# Design review: a minibinder against an Asgard group Fur family transcriptional regulator

The binder covered an exposed β-strand edge on a Fur family transcriptional regulator from the Asgard group, together with a neighbouring helix and part of another short strand.

Target sequence: MEERLRESGLRITPQRLELLRVLEKHGKDHPSFSQVYEAVRTRLQSVSQSTVLKNMATFEDMGIVRSFSFRGETHYELNPKPHVNLIDATGKIVDIEGGEIKKVLNELIDTIKREAGIETKTLLVMVE

Starting binder, 64 residues: NPFRGRFEIRIKNHDDGTITVRKLYDGRERFRARGPADDPRFLAYVWRQFPRMVRQVRREKEAQ

Here is the predicted structure of the unmutated complex.
Amino acid sequence: MEERLRESGLRITPQRLELLRVLEKHGKDHPSFSQVYEAVRTRLQSVSQSTVLKNMATFEDMGIVRSFSFRGETHYELNPKPHVNLIDATGKIVDIEGGEIKKVLNELIDTIKREAGIETKTLLVMVE
Amino acid sequence: NPFRGRFEIRIKNHDDGTITVRKLYDGRERFRARGPADDPRFLAYVWRQFPRMVRQVRREKEAQ
């Protein structure tokens, strides 16, 4: 991920490096914004919420993360593979992947392209 | 805005054996239905509504 920052022409700042470290470590757990912010604050105690929010929006524009709304808060994920987000019995977000899931998701994306002429960057499918 | 231009399908399982299917575009709900999760007629109805919703989004964008 650090190489993607360099390729984008963005300055490498301590805040961005720490955010990338937090995302690499915790991104599989679909952290909320609050969880990302508190994790960054552990090493960068003076970082503001607005700085973290702006950098996360930048990372999403770059395709580093995907955000989605869940139970009133923004959550993040790094998984670029076709998947469905499933809420398991414990309330955790789990990614469901596989050839059959990929086929279904591709059919939905193709329907969007065919019927609307829209290239969508993301399709969110969430099951609770 | 992470919702701009994004289609979402959100499915909720209920304890009574029904599901609620929501379909959103730009973060706004465009379709909602609840029915038996194992009823092929309900599932076919829900599936048919996705291309129709996508076409309606196209028409709205073209009218602007």

The binder's first strand paired with the backbone of target L124, M126 and E128, while its helix lay against target L108, T111, I112, E115 and A116. All structures and binding outcomes described here were computed predictions, not measurements. Each round modified the incumbent, meaning the best design so far. Residues belong to the binder unless marked as the target's.

## Round 1: R10V/R55K

R10, in the first strand, hydrogen-bonded to the backbone of target S69 and touched target M126. Helical R55 formed a salt bridge with target E115. The pair was predicted to be very harmful, and the variant could not be placed reliably. Lysine retains the charge, so valine's lack of reach and of side-chain hydrogen bonding seemed the likelier cause.

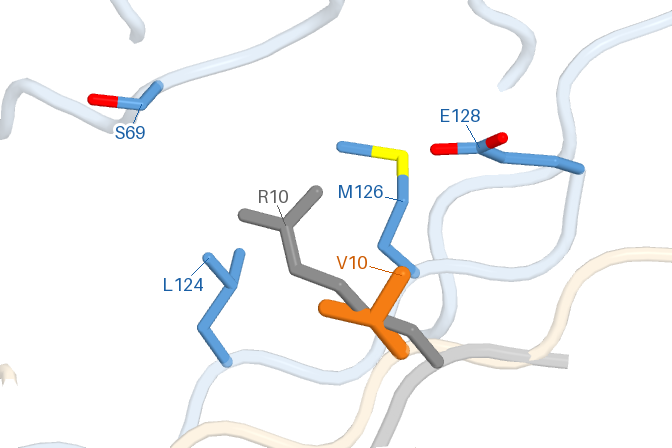
R10V beside target S69, L124, M126 and E128, with the old side chain gray, the new one orange and target residues blue. Each close-up shows one of several predicted models, with close polar atoms joined by dashes; some don't hold up in repeat predictions, and the text doesn't count them.

## Round 2: F7N/Y25T

First-strand F7 rested against target I112 and paired with the backbone of target L124, while second-strand Y25 grazed target I118. The modelled interface deteriorated sharply, leaving no dependable binding geometry. Two small polar residues probably covered this hydrophobic patch poorly.

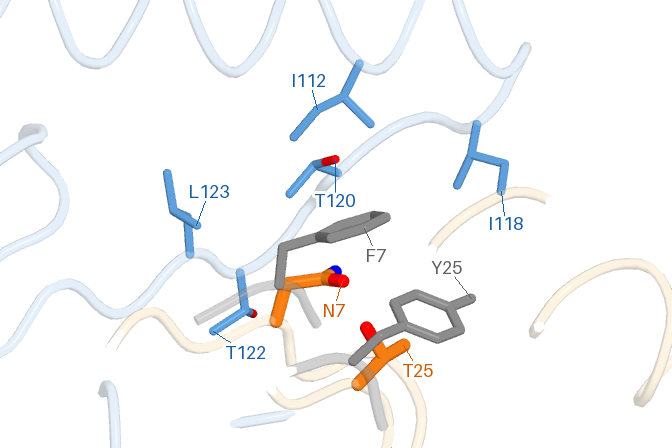
F7N/Y25T with target I112, I118, T120, T122 and L123.

## Round 3: E8I/R10A

On the pairing strand, E8 lay against target L124, and R10 reached target S69 and M126. These substitutions were predicted to do severe harm. The binder's position became uncertain, plausibly because alanine could not replace arginine's hydrogen bond, although E8I may have contributed.

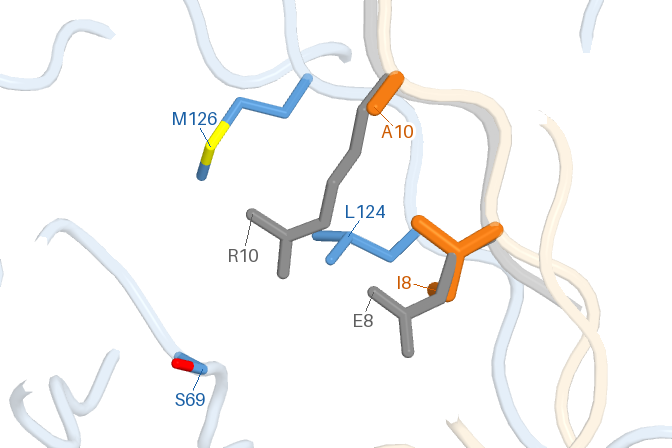
E8I/R10A laid onto the earlier design's pose, with target S69, L124 and M126.

## Round 4: P2I/E8Q

Loop residue P2 brushed target E60 and S67, and E8 contacted target L124. A large deterioration of the modelled interface followed, with no trustworthy placement. Proline's rigidity or glutamate's charge may have mattered, but the contacts offered no clear explanation.

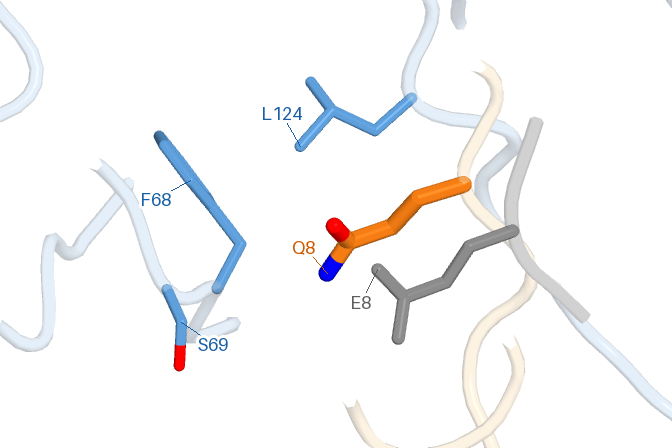
E8Q near target F68, S69 and L124.

## Round 5: F3N/K61R

F3, in the opening loop, leaned on target S69, while K61, late in the helix, only just reached target I118. The modelled interface improved, and this variant became the incumbent. N3 made no lasting target contact, but R61 settled against target I118. Arginine's longer side chain may have covered that residue better, though neither substitution was tested alone.

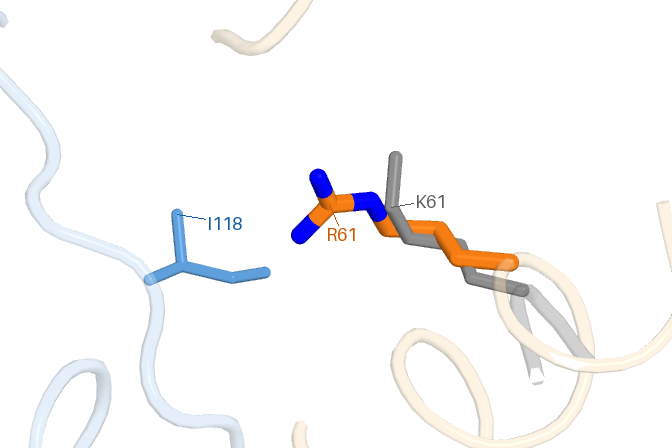
K61R beside target I118.

## Round 6: P2N/R10H

In the new incumbent, P2 touched target S67, and R10 still engaged target S69 and M126. Replacing both was predicted to be strongly harmful. N2 gained hydrogen bonds to target E60 and S67, while H10 kept the contact with target M126 but lost the bond to target S69. R6 also lost a salt bridge to target E60, and I9 shifted from target L108 to target V125. The losses apparently outweighed the new bonds.

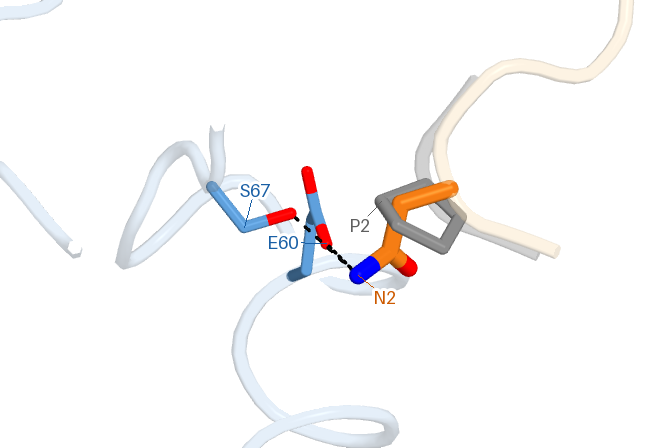
P2N with target E60 and S67.

## Round 7: P51R/V54L

Within the helix, P51 contacted target T111 and E115, and V54 met target I112, E115 and A116. The pair was predicted to be helpful and was carried forward. R51 formed a salt bridge with target E115, and L54 added target T111 to valine's contacts. Elsewhere, Y25 engaged target I118, W47 replaced F50 against target T111, and R58 hydrogen-bonded to the backbone of target R114. Complementary charge, fuller packing and removal of a helical proline could each have helped.

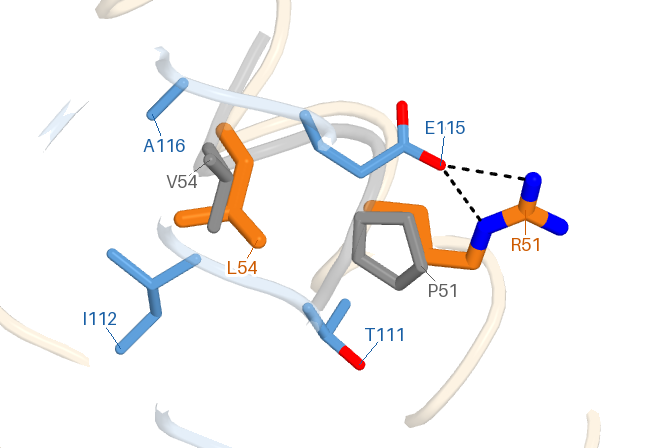
P51R/V54L against target T111, I112, E115 and A116.

## Round 8: D15P/K23Y

Neither D15, in a loop, nor K23, in the second strand, touched the target consistently. The modelled interface improved, and both substitutions joined the incumbent. The new residues also lacked steady target contacts, although W47 gained target L108 and I11 lost target V127. Direct contacts did not explain the gain, which may have come through the binder's own fold.

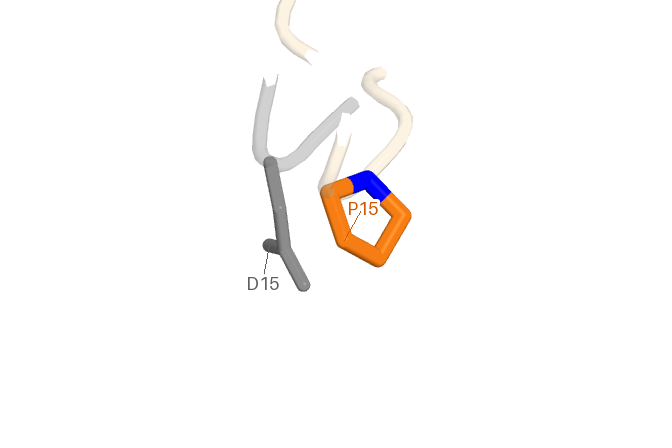
D15P, with no target residue close enough to be drawn.

## Round 9: R6H/V57M

Loop residue R6 hydrogen-bonded to the backbone of target S67 and touched target T122, close to the like charge of target R66. Helical V57 skimmed target I118. The modelled interface deteriorated greatly. H6 bonded to target T122 instead of target S67, while M57 remained peripheral. New contacts from F7, I11 and R61 did not compensate, suggesting that arginine's original hydrogen bond mattered.

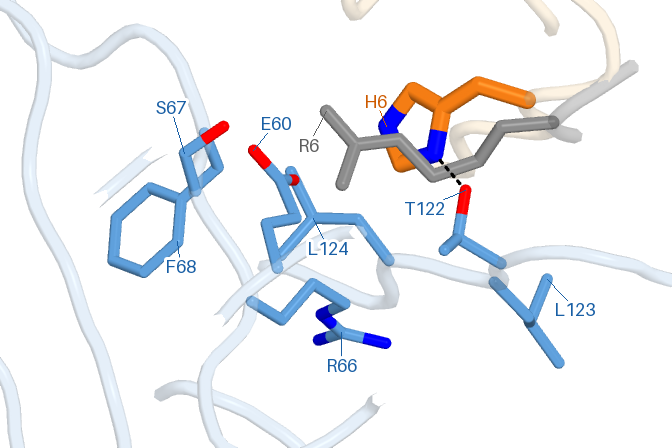
R6H among target E60, R66, S67, F68, T122, L123 and L124.

## Round 10: R6F/R61I

R6 spanned target S67 and T122, and R61 covered target I118. Making both hydrophobic was predicted to be highly harmful. F6 still touched target T122 and I61 still touched target I118, but the bond to target S67 disappeared again. That bond was probably worth more than relief from repulsion by target R66.

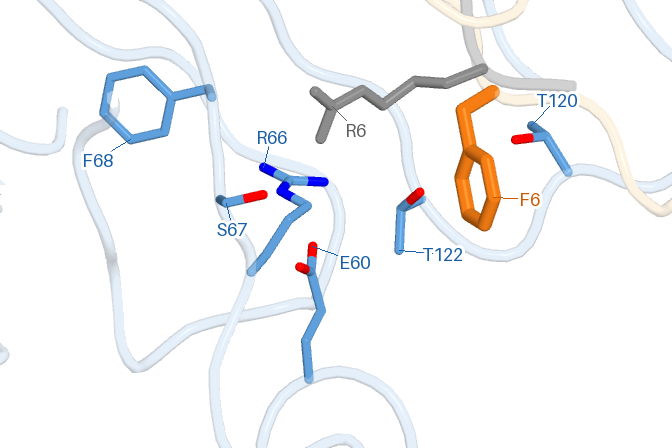
R6F among target E60, R66, S67, F68, T120 and T122.

## Round 11: R10I/R58S

R10 bonded to the backbone of target S69, and helical R58 to that of target R114 while also contacting target A116. The modelled interface deteriorated badly, and no reliable arrangement emerged. Isoleucine cannot donate a side-chain hydrogen bond, and serine was probably too short to replace the other.

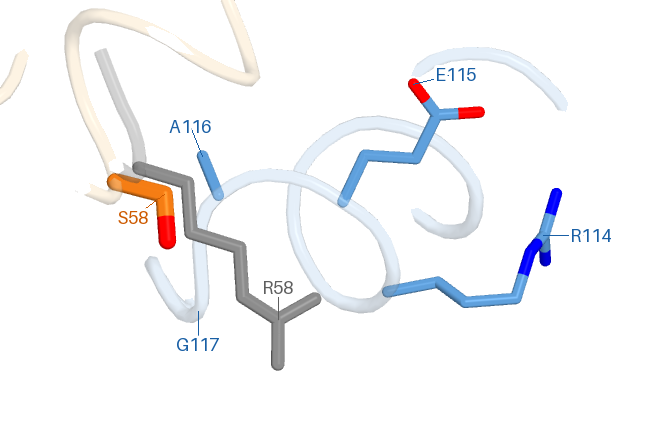
R58S near target R114, E115, A116 and G117.

## Round 12: R10G/L54M

R10 engaged target S69 and M126, while L54 nestled among target T111, I112, E115 and A116. The predicted harm was large, with the binder's placement unresolved. Glycine removes the side chain and tends to destabilize strands, making it the stronger suspect, though methionine's effect was not isolated.

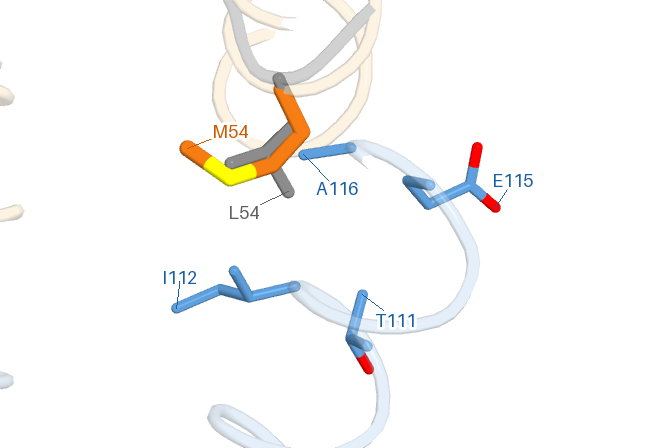
L54M against target T111, I112, E115 and A116.

## Round 13: W47S/F50S

From the helix, W47 covered target L108 and T111, and F50 covered target I112. With two serines, the modelled interface deteriorated steeply. Neither held a steady target contact, and R51 lost its salt bridge to target E115. This largely nonpolar face of the target helix apparently needed bulkier partners.

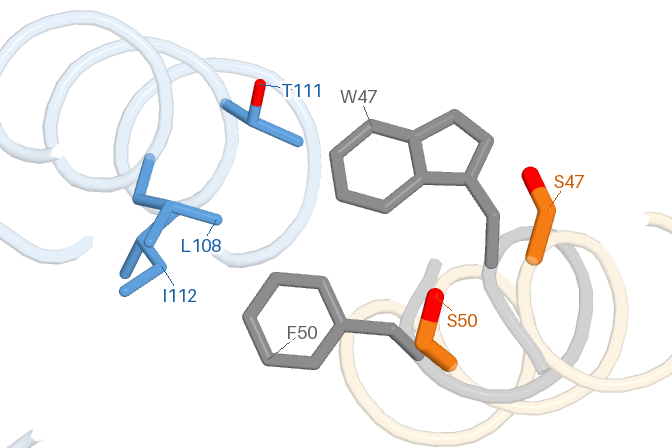
W47S/F50S opposite target L108, T111 and I112.

## Round 14: R10I/N13Y

R10 contacted target S69 and M126, and N13, further along the strand, bonded to target E128 through both backbone and side chain. The combination was predicted to be very harmful, yielding no credible docking geometry. Losing side-chain hydrogen bonds at both positions was a plausible cause.

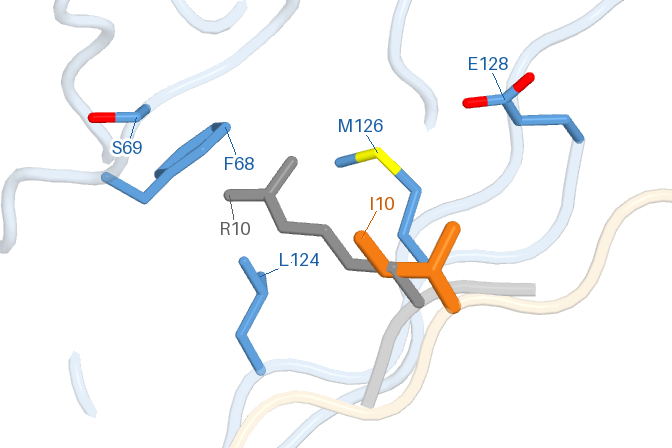
R10I beside target F68, S69, L124, M126 and E128.

## Round 15: I9L/R10D

I9 touched target L108 and paired with target L124 and M126, next to R10 and its bond to target S69. The modelled interface suffered a major deterioration. L9 preserved the pairing but touched target V125 instead of target L108, while D10 merely grazed target M126. Aspartate lacks arginine's length and donor groups, and backbone pairing alone seemed insufficient.

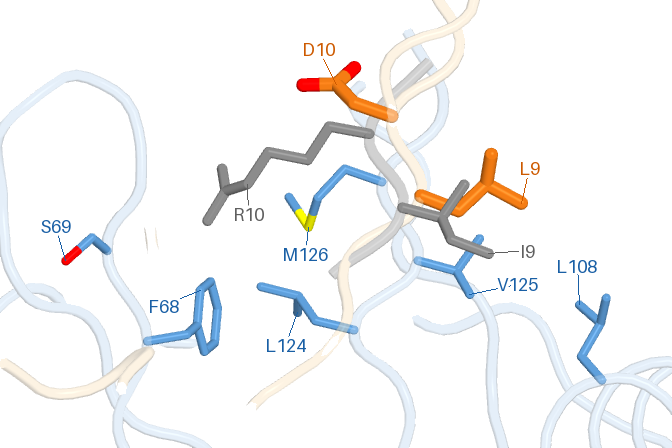
I9L/R10D with target F68, S69, L108, L124, V125 and M126.

## Round 16: F7W/N13S

F7 sat against target I112 and I118, and the N13 side chain bonded to the backbone of target E128. This pair was predicted to be harmful, though less so than the earlier setbacks. Both positions kept their backbone pairing, but W7 exchanged target I118 for target A116, and S13 lost the side-chain bond. Either a poorer ring fit or serine's shorter reach could have been responsible.

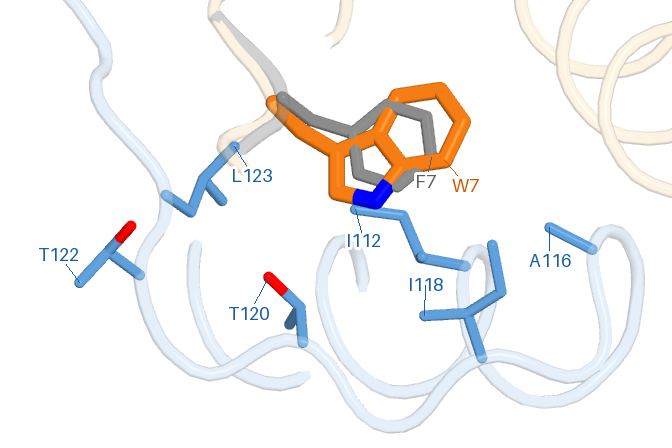
F7W among target I112, A116, I118, T120, T122 and L123.

## Round 17: I11M/R55G

Strand residue I11 paired with target M126 and E128, and R55 formed a salt bridge with target E115. The substitutions were predicted to be harmless but offered no clear gain, so the incumbent stayed. M11 kept the pairing and added target V127, while G55 scarcely reached target E115. R51 pressed more closely against that glutamate and may have covered for the lost bridge.

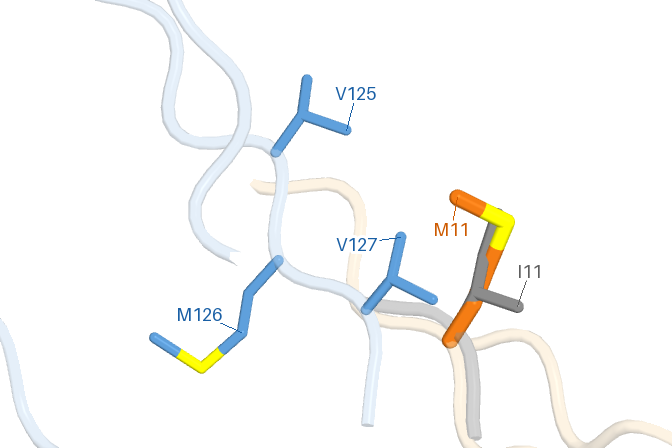
I11M beside target V125, M126 and V127.

## Final design: F3N/D15P/K23Y/P51R/V54L/K61R

The best design was the round 8 incumbent, which also carried the substitutions from rounds 5 and 7. Its interface was modelled confidently and was greatly improved over the start.

Final sequence: NPNRGRFEIRIKNHPDGTITVRYLYDGRERFRARGPADDPRFLAYVWRQFRRMLRQVRREREAQ

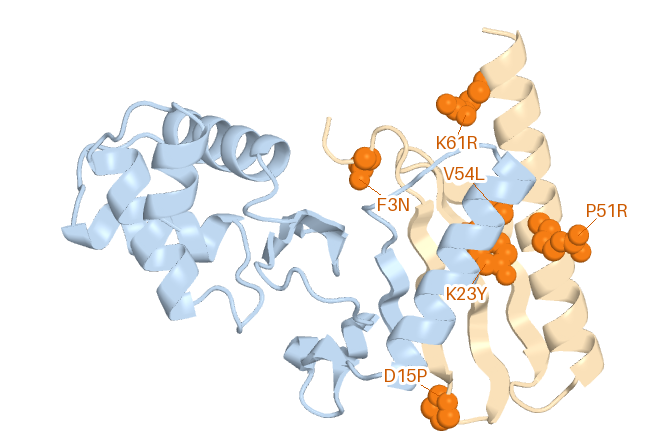
The whole final complex, with the target pale blue, the binder pale orange and side chains that differ from the start as orange spheres.

## What the predictions favored

The predictions favored a binder strand paired with target L124, M126 and E128, carrying F7 and I9 against the hydrophobic surface and N13 as an extra hydrogen-bonding partner. They also favored arginines at positions 6 and 10, long enough to reach the backbone of target S67 and S69. Every variant replacing either fared far worse, although each carried a second substitution.

On the helix, the preferred design placed bulky hydrophobic W47, F50 and L54 over target L108, T111 and I112, with positive charge facing target E115. R58 reached the backbone of target R114, and Y25 and R61 covered target I118. Positions 11 and 55 tolerated a joint change with R51 present.

The modelled results argued against replacing R6 or R10, exchanging the aromatics at 7, 47 and 50 for small polar residues, and, less conclusively, altering P2, E8 or N13.